User: What surface of the target does this minibinder cover? The target is an N-acetyltransferase domain-containing protein, possibly just one domain.

Target: MIRKLDIKDLASCIKLFKQSVSMLCKNDYTKEQIHAWTNIDQKAWEEKFQKQLGFVYEEKDKIISFISINLKEKTLDLCFTYVNFAYQGYGKALLEFALKNYPYNEIYTFASLSAKNFFLKAGFKIIKENIAIRDQQELKNFLMKKEIN

Starting binder: GKTLQELIDDYVDAIFDLDEAAADRALDALLAEARRDIEEEGTDPRAVLRALSERELDKEEEREGDELADEIEDLAVKKASRVNDFFGRYIDDQ

In silico complex, binder last:
């Protein structure tokens, strides 16, 4: 069941995010880069959940996947799936649902090395390579864009 | 020997029992049987993953209370590394 993201989901989504990055990105990033990426600012994530357009895919009271879109920046900010349910289309289904509720004709994302192919298959195109700096670590990603309709 | 579904059940049951040694033994057998089924019988690797996740959801529905929920999830995630590495060889999206 897909539903609106709620602030009460914050702890579960942070845990899911840390698990997903640590387990699914370990072949593309060093342990130090993953630590820097997952060393999140909880206050900043509270603001994301309060202000952004977000959805969760939930089964039996377990959050399987979540997505969050910054409408002001036209940017898909967060899209993560529980590691035990990877490769089963939950992320794709959630992205398709979120984009049906998205009011603009274009959307951007900064895709990790690990997520690049997911977004390519979802119809995003690479605009440029990008380097994010977090806790003095350089994390390569890709600015990508999808045109909607 | 055991069927692939019986091995899936053993693995997930061991996770929910917090029995890591039993989970490791069941996972070893499960992945060996899944490899043969996928490579020799043409079994859809996504169908095997779906059976795993469906069993996990069934166990989650049967579980009473929130005791040990974090410990069960942590063990399941710890073992998911081997599962994802195995199936990632056959499935090309994330």
């Amino acid at each position: 069941m897909i539903r609106k993201l709620d602030i009460k989901d914050l702890a579960s989504c942070i845990k899911l995010f840390k698990q997903s990055v640590s387990m699914l990105c370990k072949n593309d990033y060093t342990k130090e880069q993953i630590h820097a990426w997952t060393n999140i600012d909880q206050k900043a994530w509270e603001e994301k959940f309060q202000k952004q357009l977000g959805f969760v895919y939930e089964e039996k009271d377990k959050i399987i996947s979540f997505i969050s879109i910054n409408l002001k920046e036209k940017t898909l900010d967060l899209c993560f799936t529980y590691v035990n349910f990877a490769y089963q289309g939950y992320g794709k289904a959630l992205l398709e649902f979120a984009l049906k509720n998205y009011p603009y004709n274009e959307i951007y994302t900064f895709a990790s090395l690990s997520a690049k192919n997911f977004f390519l298959k979802a119809g995003f195109k690479i605009i440029k390579e990008n380097i994010a700096i977090r806790d003095q670590q350089e994390l390569k990603n890709f600015l990508m864009k999808k045109e909607i309709n | 020997g055991k069927t692939l579904q019986e091995l899936i059940d053993d693995y997930v049951d061991a996770i929910f029992d917090l029995d890591e040694a039993a989970a490791d033994r069941a996972l070893d057998a499960l992945l060996a049987e899944a490899r043969r089924d996928i490579e020799e019988e043409g079994t859809d690797p996504r169908a095997v993953l779906r059976a795993l996740s469906e069993r996990e959801l069934d166990k989650e529905e049967e579980r009473e209370g929130d005791e040990l929920a974090d410990e069960i999830e942590d063990l399941a995630v710890k073992k998911a590394s081997r599962v994802n590495d195995f199936f990632g060889r056959y499935i090309d999206d994330q």

Expert: Binder helices 3 and 4 cover the target's Y82 to Q88 loop and nearby lysines. The structures are modeled, so every effect on binding is a prediction, not a measurement.

User: Step 1 mutates the binder: R to M at position 50, L to D at 57, D to N at 70 and A to S at 80. What happens?

Expert: L57 rests against target E59, K60 and F85, D70 pairs with target K15, and the others make glancing contact. The variant ranks far lower, with no reliable pose. Aspartate may suit leucine's greasy contact poorly.

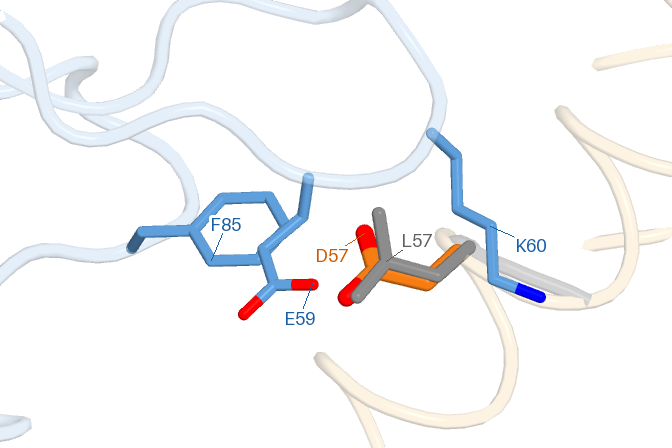
L to D at 57, overlaid on the earlier pose, with the old side chain gray, the new orange, and target E59, K60 and F85 blue. Each close-up shows one of several predicted models, with close polar atoms joined by dashes; the text follows the consensus of the predictions, so the two can differ.

User: And L to D at 57, V to F at 77 and D to L at 93?

Expert: Besides L57's contacts, V77 nestles among target Q19, M23, Y82 and V83, and D93 meets target K121. Predicted binding is much weaker and placement uncertain. Phenylalanine may overfill valine's space.

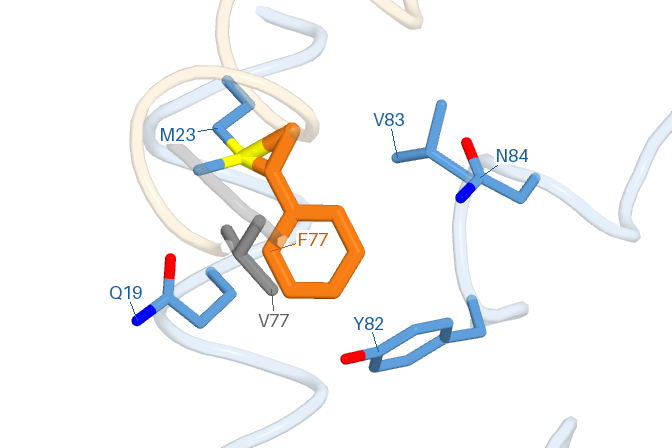
V to F at 77, with target Q19, M23, Y82 and V83.

User: What about L to T at 49, R to H at 50 and S to I at 53?

Expert: All three touch target Q88, R50 faintly and S53 through a hydrogen bond. This ranks far lower, without a dependable pose. Position 53, against target F85, may need something small and polar.

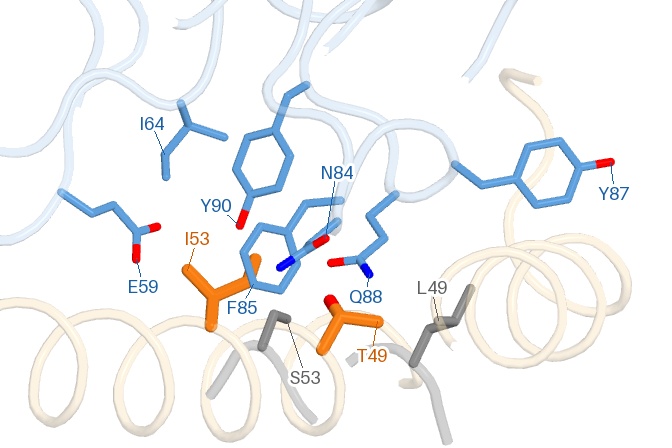
S to I at 53 and L to T at 49, with target F85 and Q88.

User: E to Q at 73 with A to D at 80?

Expert: E73 forms salt bridges with target K15 and K62, while A80 grazes target V83 and N84. The pair is predicted to bind much more weakly. Its contacts are unresolved, but neutralizing E73 may cost attraction.

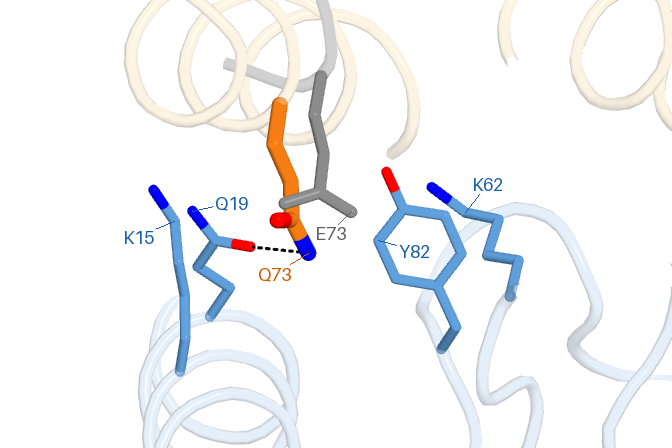
E to Q at 73, with target K15 and K62.

User: K to E at 78 and N to Y at 84?

Expert: K78 brushes target M23; binder N84 touches target Y87 and hydrogen-bonds to V83's backbone. The rank is about unchanged. Tyrosine adds target L24, N84 and A86 as neighbors, so broader contact alone does not guarantee improvement.

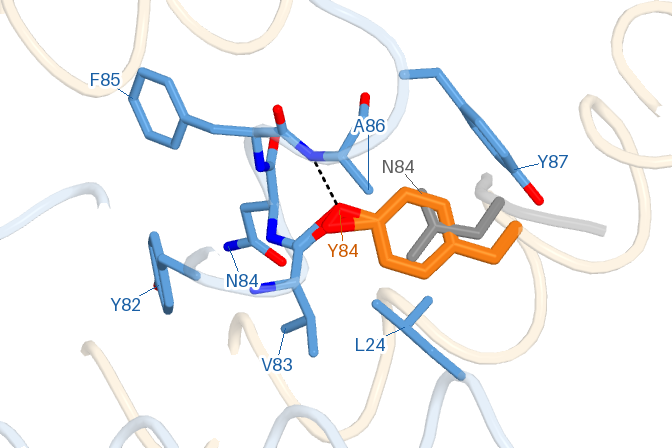
N to Y at 84, with target L24, A86 and Y87.

User: R to F at 50, S to A at 53, E to L at 61 and D to F at 93?

Expert: R50 and S53 meet target Q88, E61 pairs with target K60, and D93 touches target K121. This ranks far lower and cannot be placed reliably, perhaps because polar contacts are lost together.

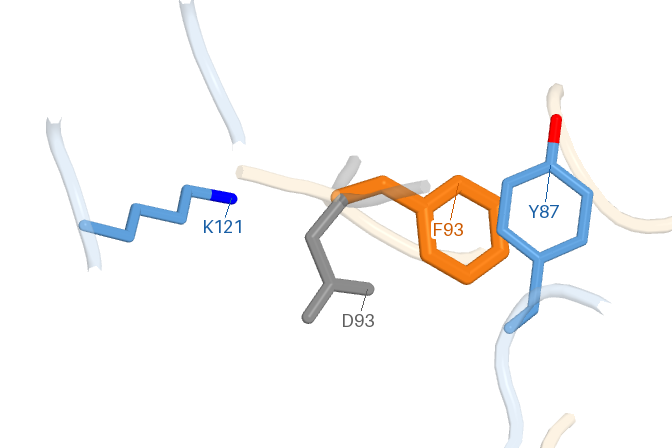
D to F at 93, overlaid on the earlier pose, with target Y87 and K121.

User: R to K at 46, L to A at 57, D to Q at 70 and Q to K at 94?

Expert: R46 and Q94 skim target Y87, L57 covers target F85, and D70 pairs with target K15. Expected binding is much weaker, with no trustworthy arrangement. Alanine may be too small to replace leucine.

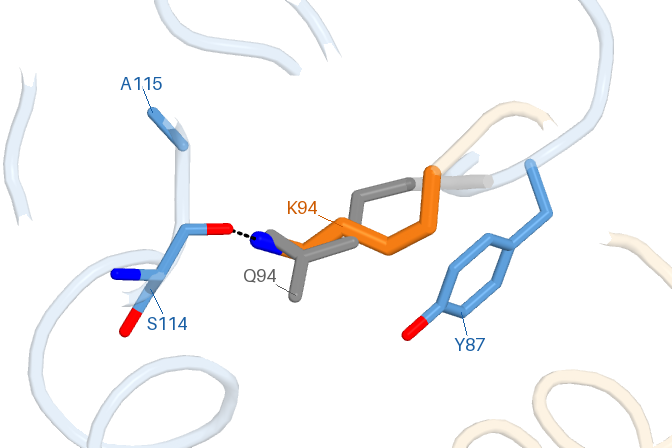
Q to K at 94, with target Y87, S114 and A115.

User: Step 8 is E to R at 56, D to Q at 70, A to L at 80 and S to G at 81. How does it fare?

Expert: E56 hydrogen-bonds to target Y82 and N84, with A80 nearby; D70 and S81 engage target K15 and K26. It ranks far lower, its pose uncertain. Added positive charge may repel the lysines, and glycine may loosen the helix.

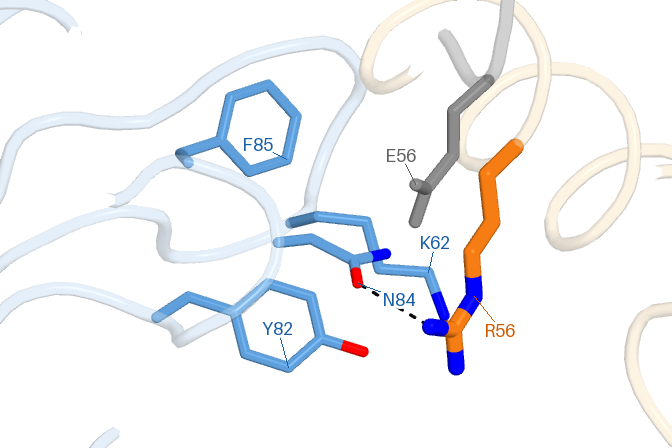
E to R at 56, with target K62, Y82 and N84.

User: R to E at 46, L to A at 49 and L to F at 57?

Expert: R46 lightly touches target Y87, while the leucines lean on target Q88 and F85. This also ranks far lower, without a clear pose. Shape may matter at 57, though no mutation is isolated.

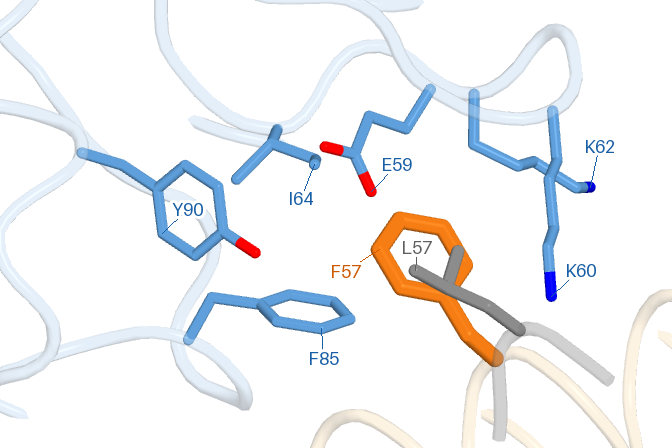
L to F at 57, with target E59, K60 and F85.

User: L to M at 49, A to K at 76 and D to E at 93?

Expert: L49 meets target Q88, A76 grazes target Y82 and N84, and D93 touches target K121. Predicted binding is about the same. M49 adds target Y87 and binder E60 pairs with target K62, but K76 approaches that same lysine, E93 disengages, and binder D70 and E73 lose their bridges to target K15. Gains and losses may cancel.

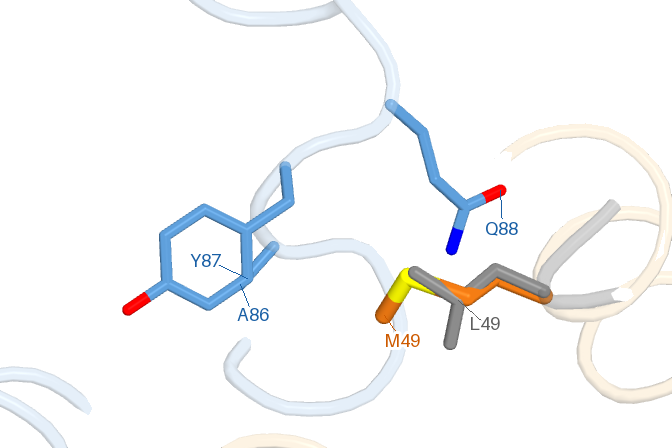
L to M at 49, with target Y87 and Q88.

User: R to Q at 50 and Q to R at 94?

Expert: R50 skims target Q88, and Q94 target Y87 and F118. The rank hardly moves. R94 settles against target Y87, but both positions seem peripheral.

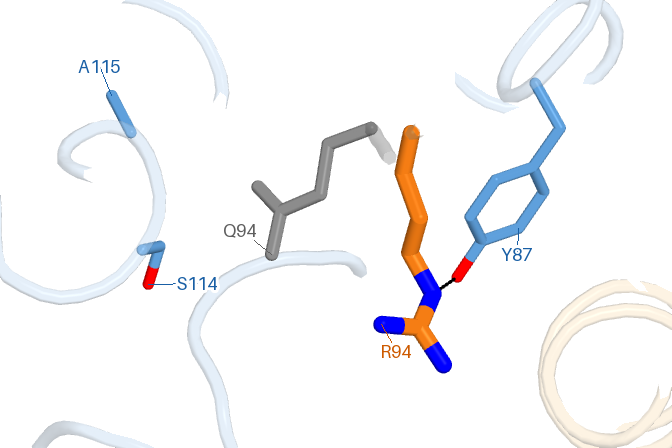
Q to R at 94, with target Y87, S114 and A115.

User: L to D at 68 and E to D at 73?

Expert: L68 has no lasting contact; E73 bridges target K15 and K62. This ranks about level, so the start remains the working design. D73 keeps the K15 bridge and hydrogen-bonds to target Q19 and Y82, suggesting a shorter acid suffices.

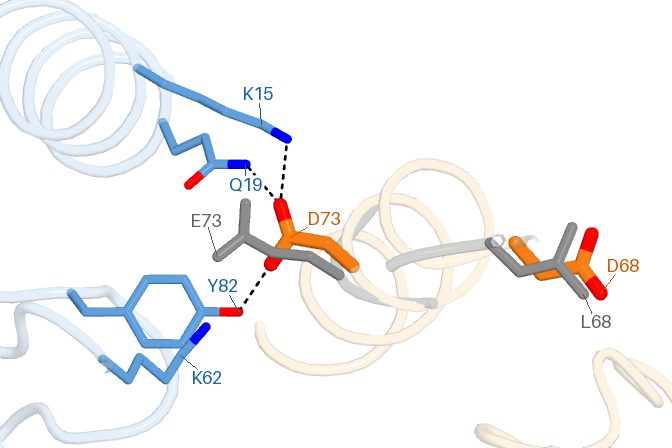
E to D at 73 and L to D at 68, with target K15, Q19 and Y82.

User: E to Q at 56 and N to L at 84?

Expert: E56 hydrogen-bonds to target Y82 and N84, and binder N84 to target V83's backbone. The variant is predicted to bind more tightly and becomes the working design. Q56 keeps its bonds, L84 lies against target A86 and Y87, and binder E60 pairs with target K62. Leucine plausibly suits that nonpolar patch.

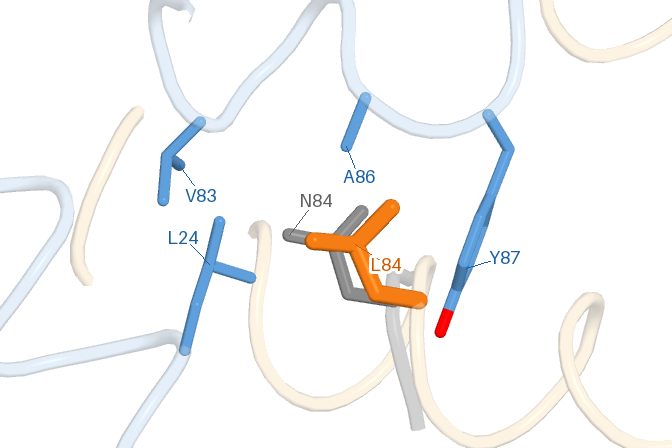
N to L at 84, with target V83, A86 and Y87.

User: From there, R to F at 46, E to Q at 73, A to H at 76 and D to Y at 93?

Expert: R46 and A76 make hydrogen bonds with target Y87 and N84; the acids pair with target K15, K62 and K121. This ranks far lower. Q73 still touches target K15, but Y93 disengages, and those bonds and salt bridges vanish, which probably explains the drop.

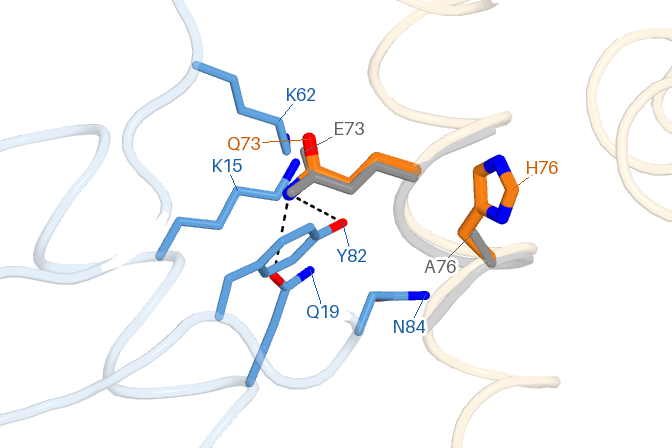
E to Q at 73 and A to H at 76, with target K15, K62 and N84.

User: S to Y at 53, E to V at 60 and L to R at 84?

Expert: S53 bonds to target Q88, E60 pairs with target K62, and L84 covers target A86 and Y87. Predicted binding is much weaker, with no credible placement. Tyrosine may crowd the target loop, and arginine may suit the nonpolar patch poorly.

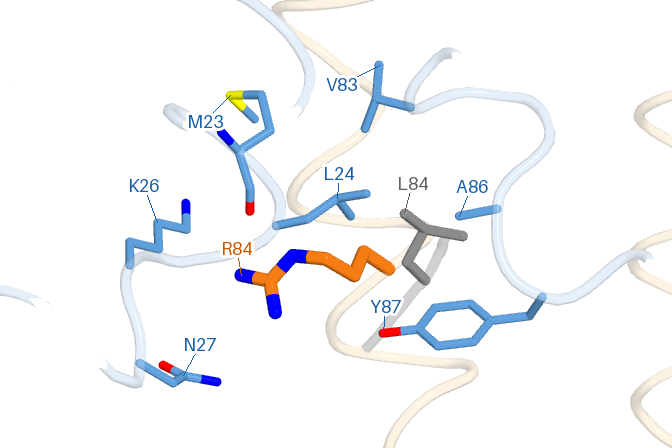
L to R at 84, with target K26, A86 and Y87.

User: E to Q at 54, L to N at 68, A to S at 76 and F to L at 87?

Expert: Only A76 has a steady contact, through its backbone to target N84. This ranks higher and becomes the working design. S76 hydrogen-bonds to that asparagine, binder A80 closes against it, and Q54 brushes target K60. A snugger fit to the loop may help, though the mutations share the credit.

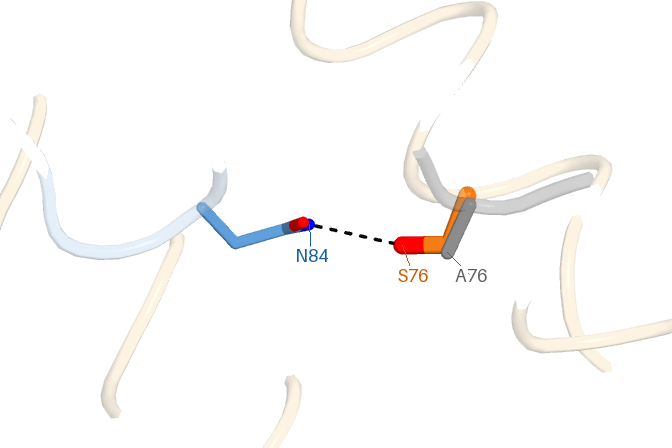
A to S at 76, with target N84.

User: Q back to E at 56, E to K at 61 and G to V at 88?

Expert: Q56 bonds to target N84, E61 pairs with target K60, and G88 scarcely reaches target Y87. The variant is predicted to bind more tightly and is kept. E56 retains the bond, K61 pairs with target D61, and V88 presses on target Y87. The new pairing and packing may both contribute.

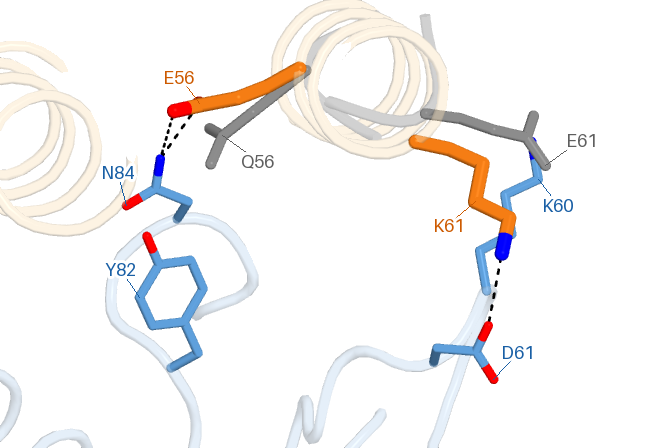
Q to E at 56 and E to K at 61, with target K60, D61 and N84.

User: Which design is best overall?

Expert: That working design, which ranks far higher than the start: GKTLQELIDDYVDAIFDLDEAAADRALDALLAEARRDIEEEGTDPRAVLRALSQRELDKEKEREGDENADEIEDLSVKKASRVLDFLVRYIDDQ

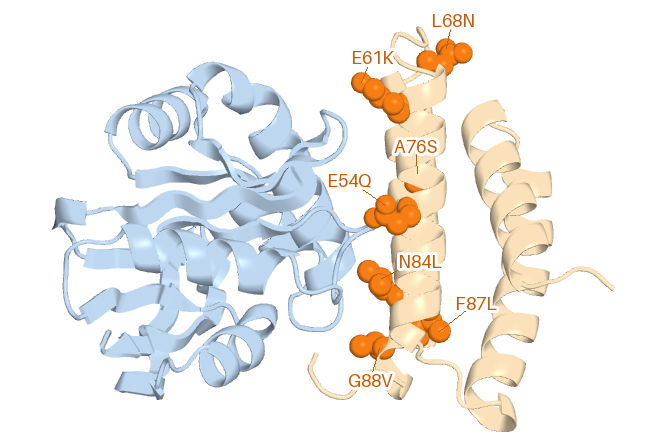
The final complex, with the target pale blue, the binder pale orange and side chains differing from the start as orange spheres.

User: What does this target want from a binder?

Expert: The predictions favor aliphatic side chains around the target loop: binder L57 on F85, V77 on Y82 and V83, and L84 and V88 on Y87. They favor serines at 53 and 76 and E or Q at 56, hydrogen-bonding to target Q88 and N84. Acids at 60, 70, 73 and 85 face target lysines, while binder K61 meets target D61.

They disfavor replacing binder L57 or S53, neutralizing 70 or 73, enlarging 77, or putting arginine at 84. Because mutations always come in groups here, each preference remains an inference.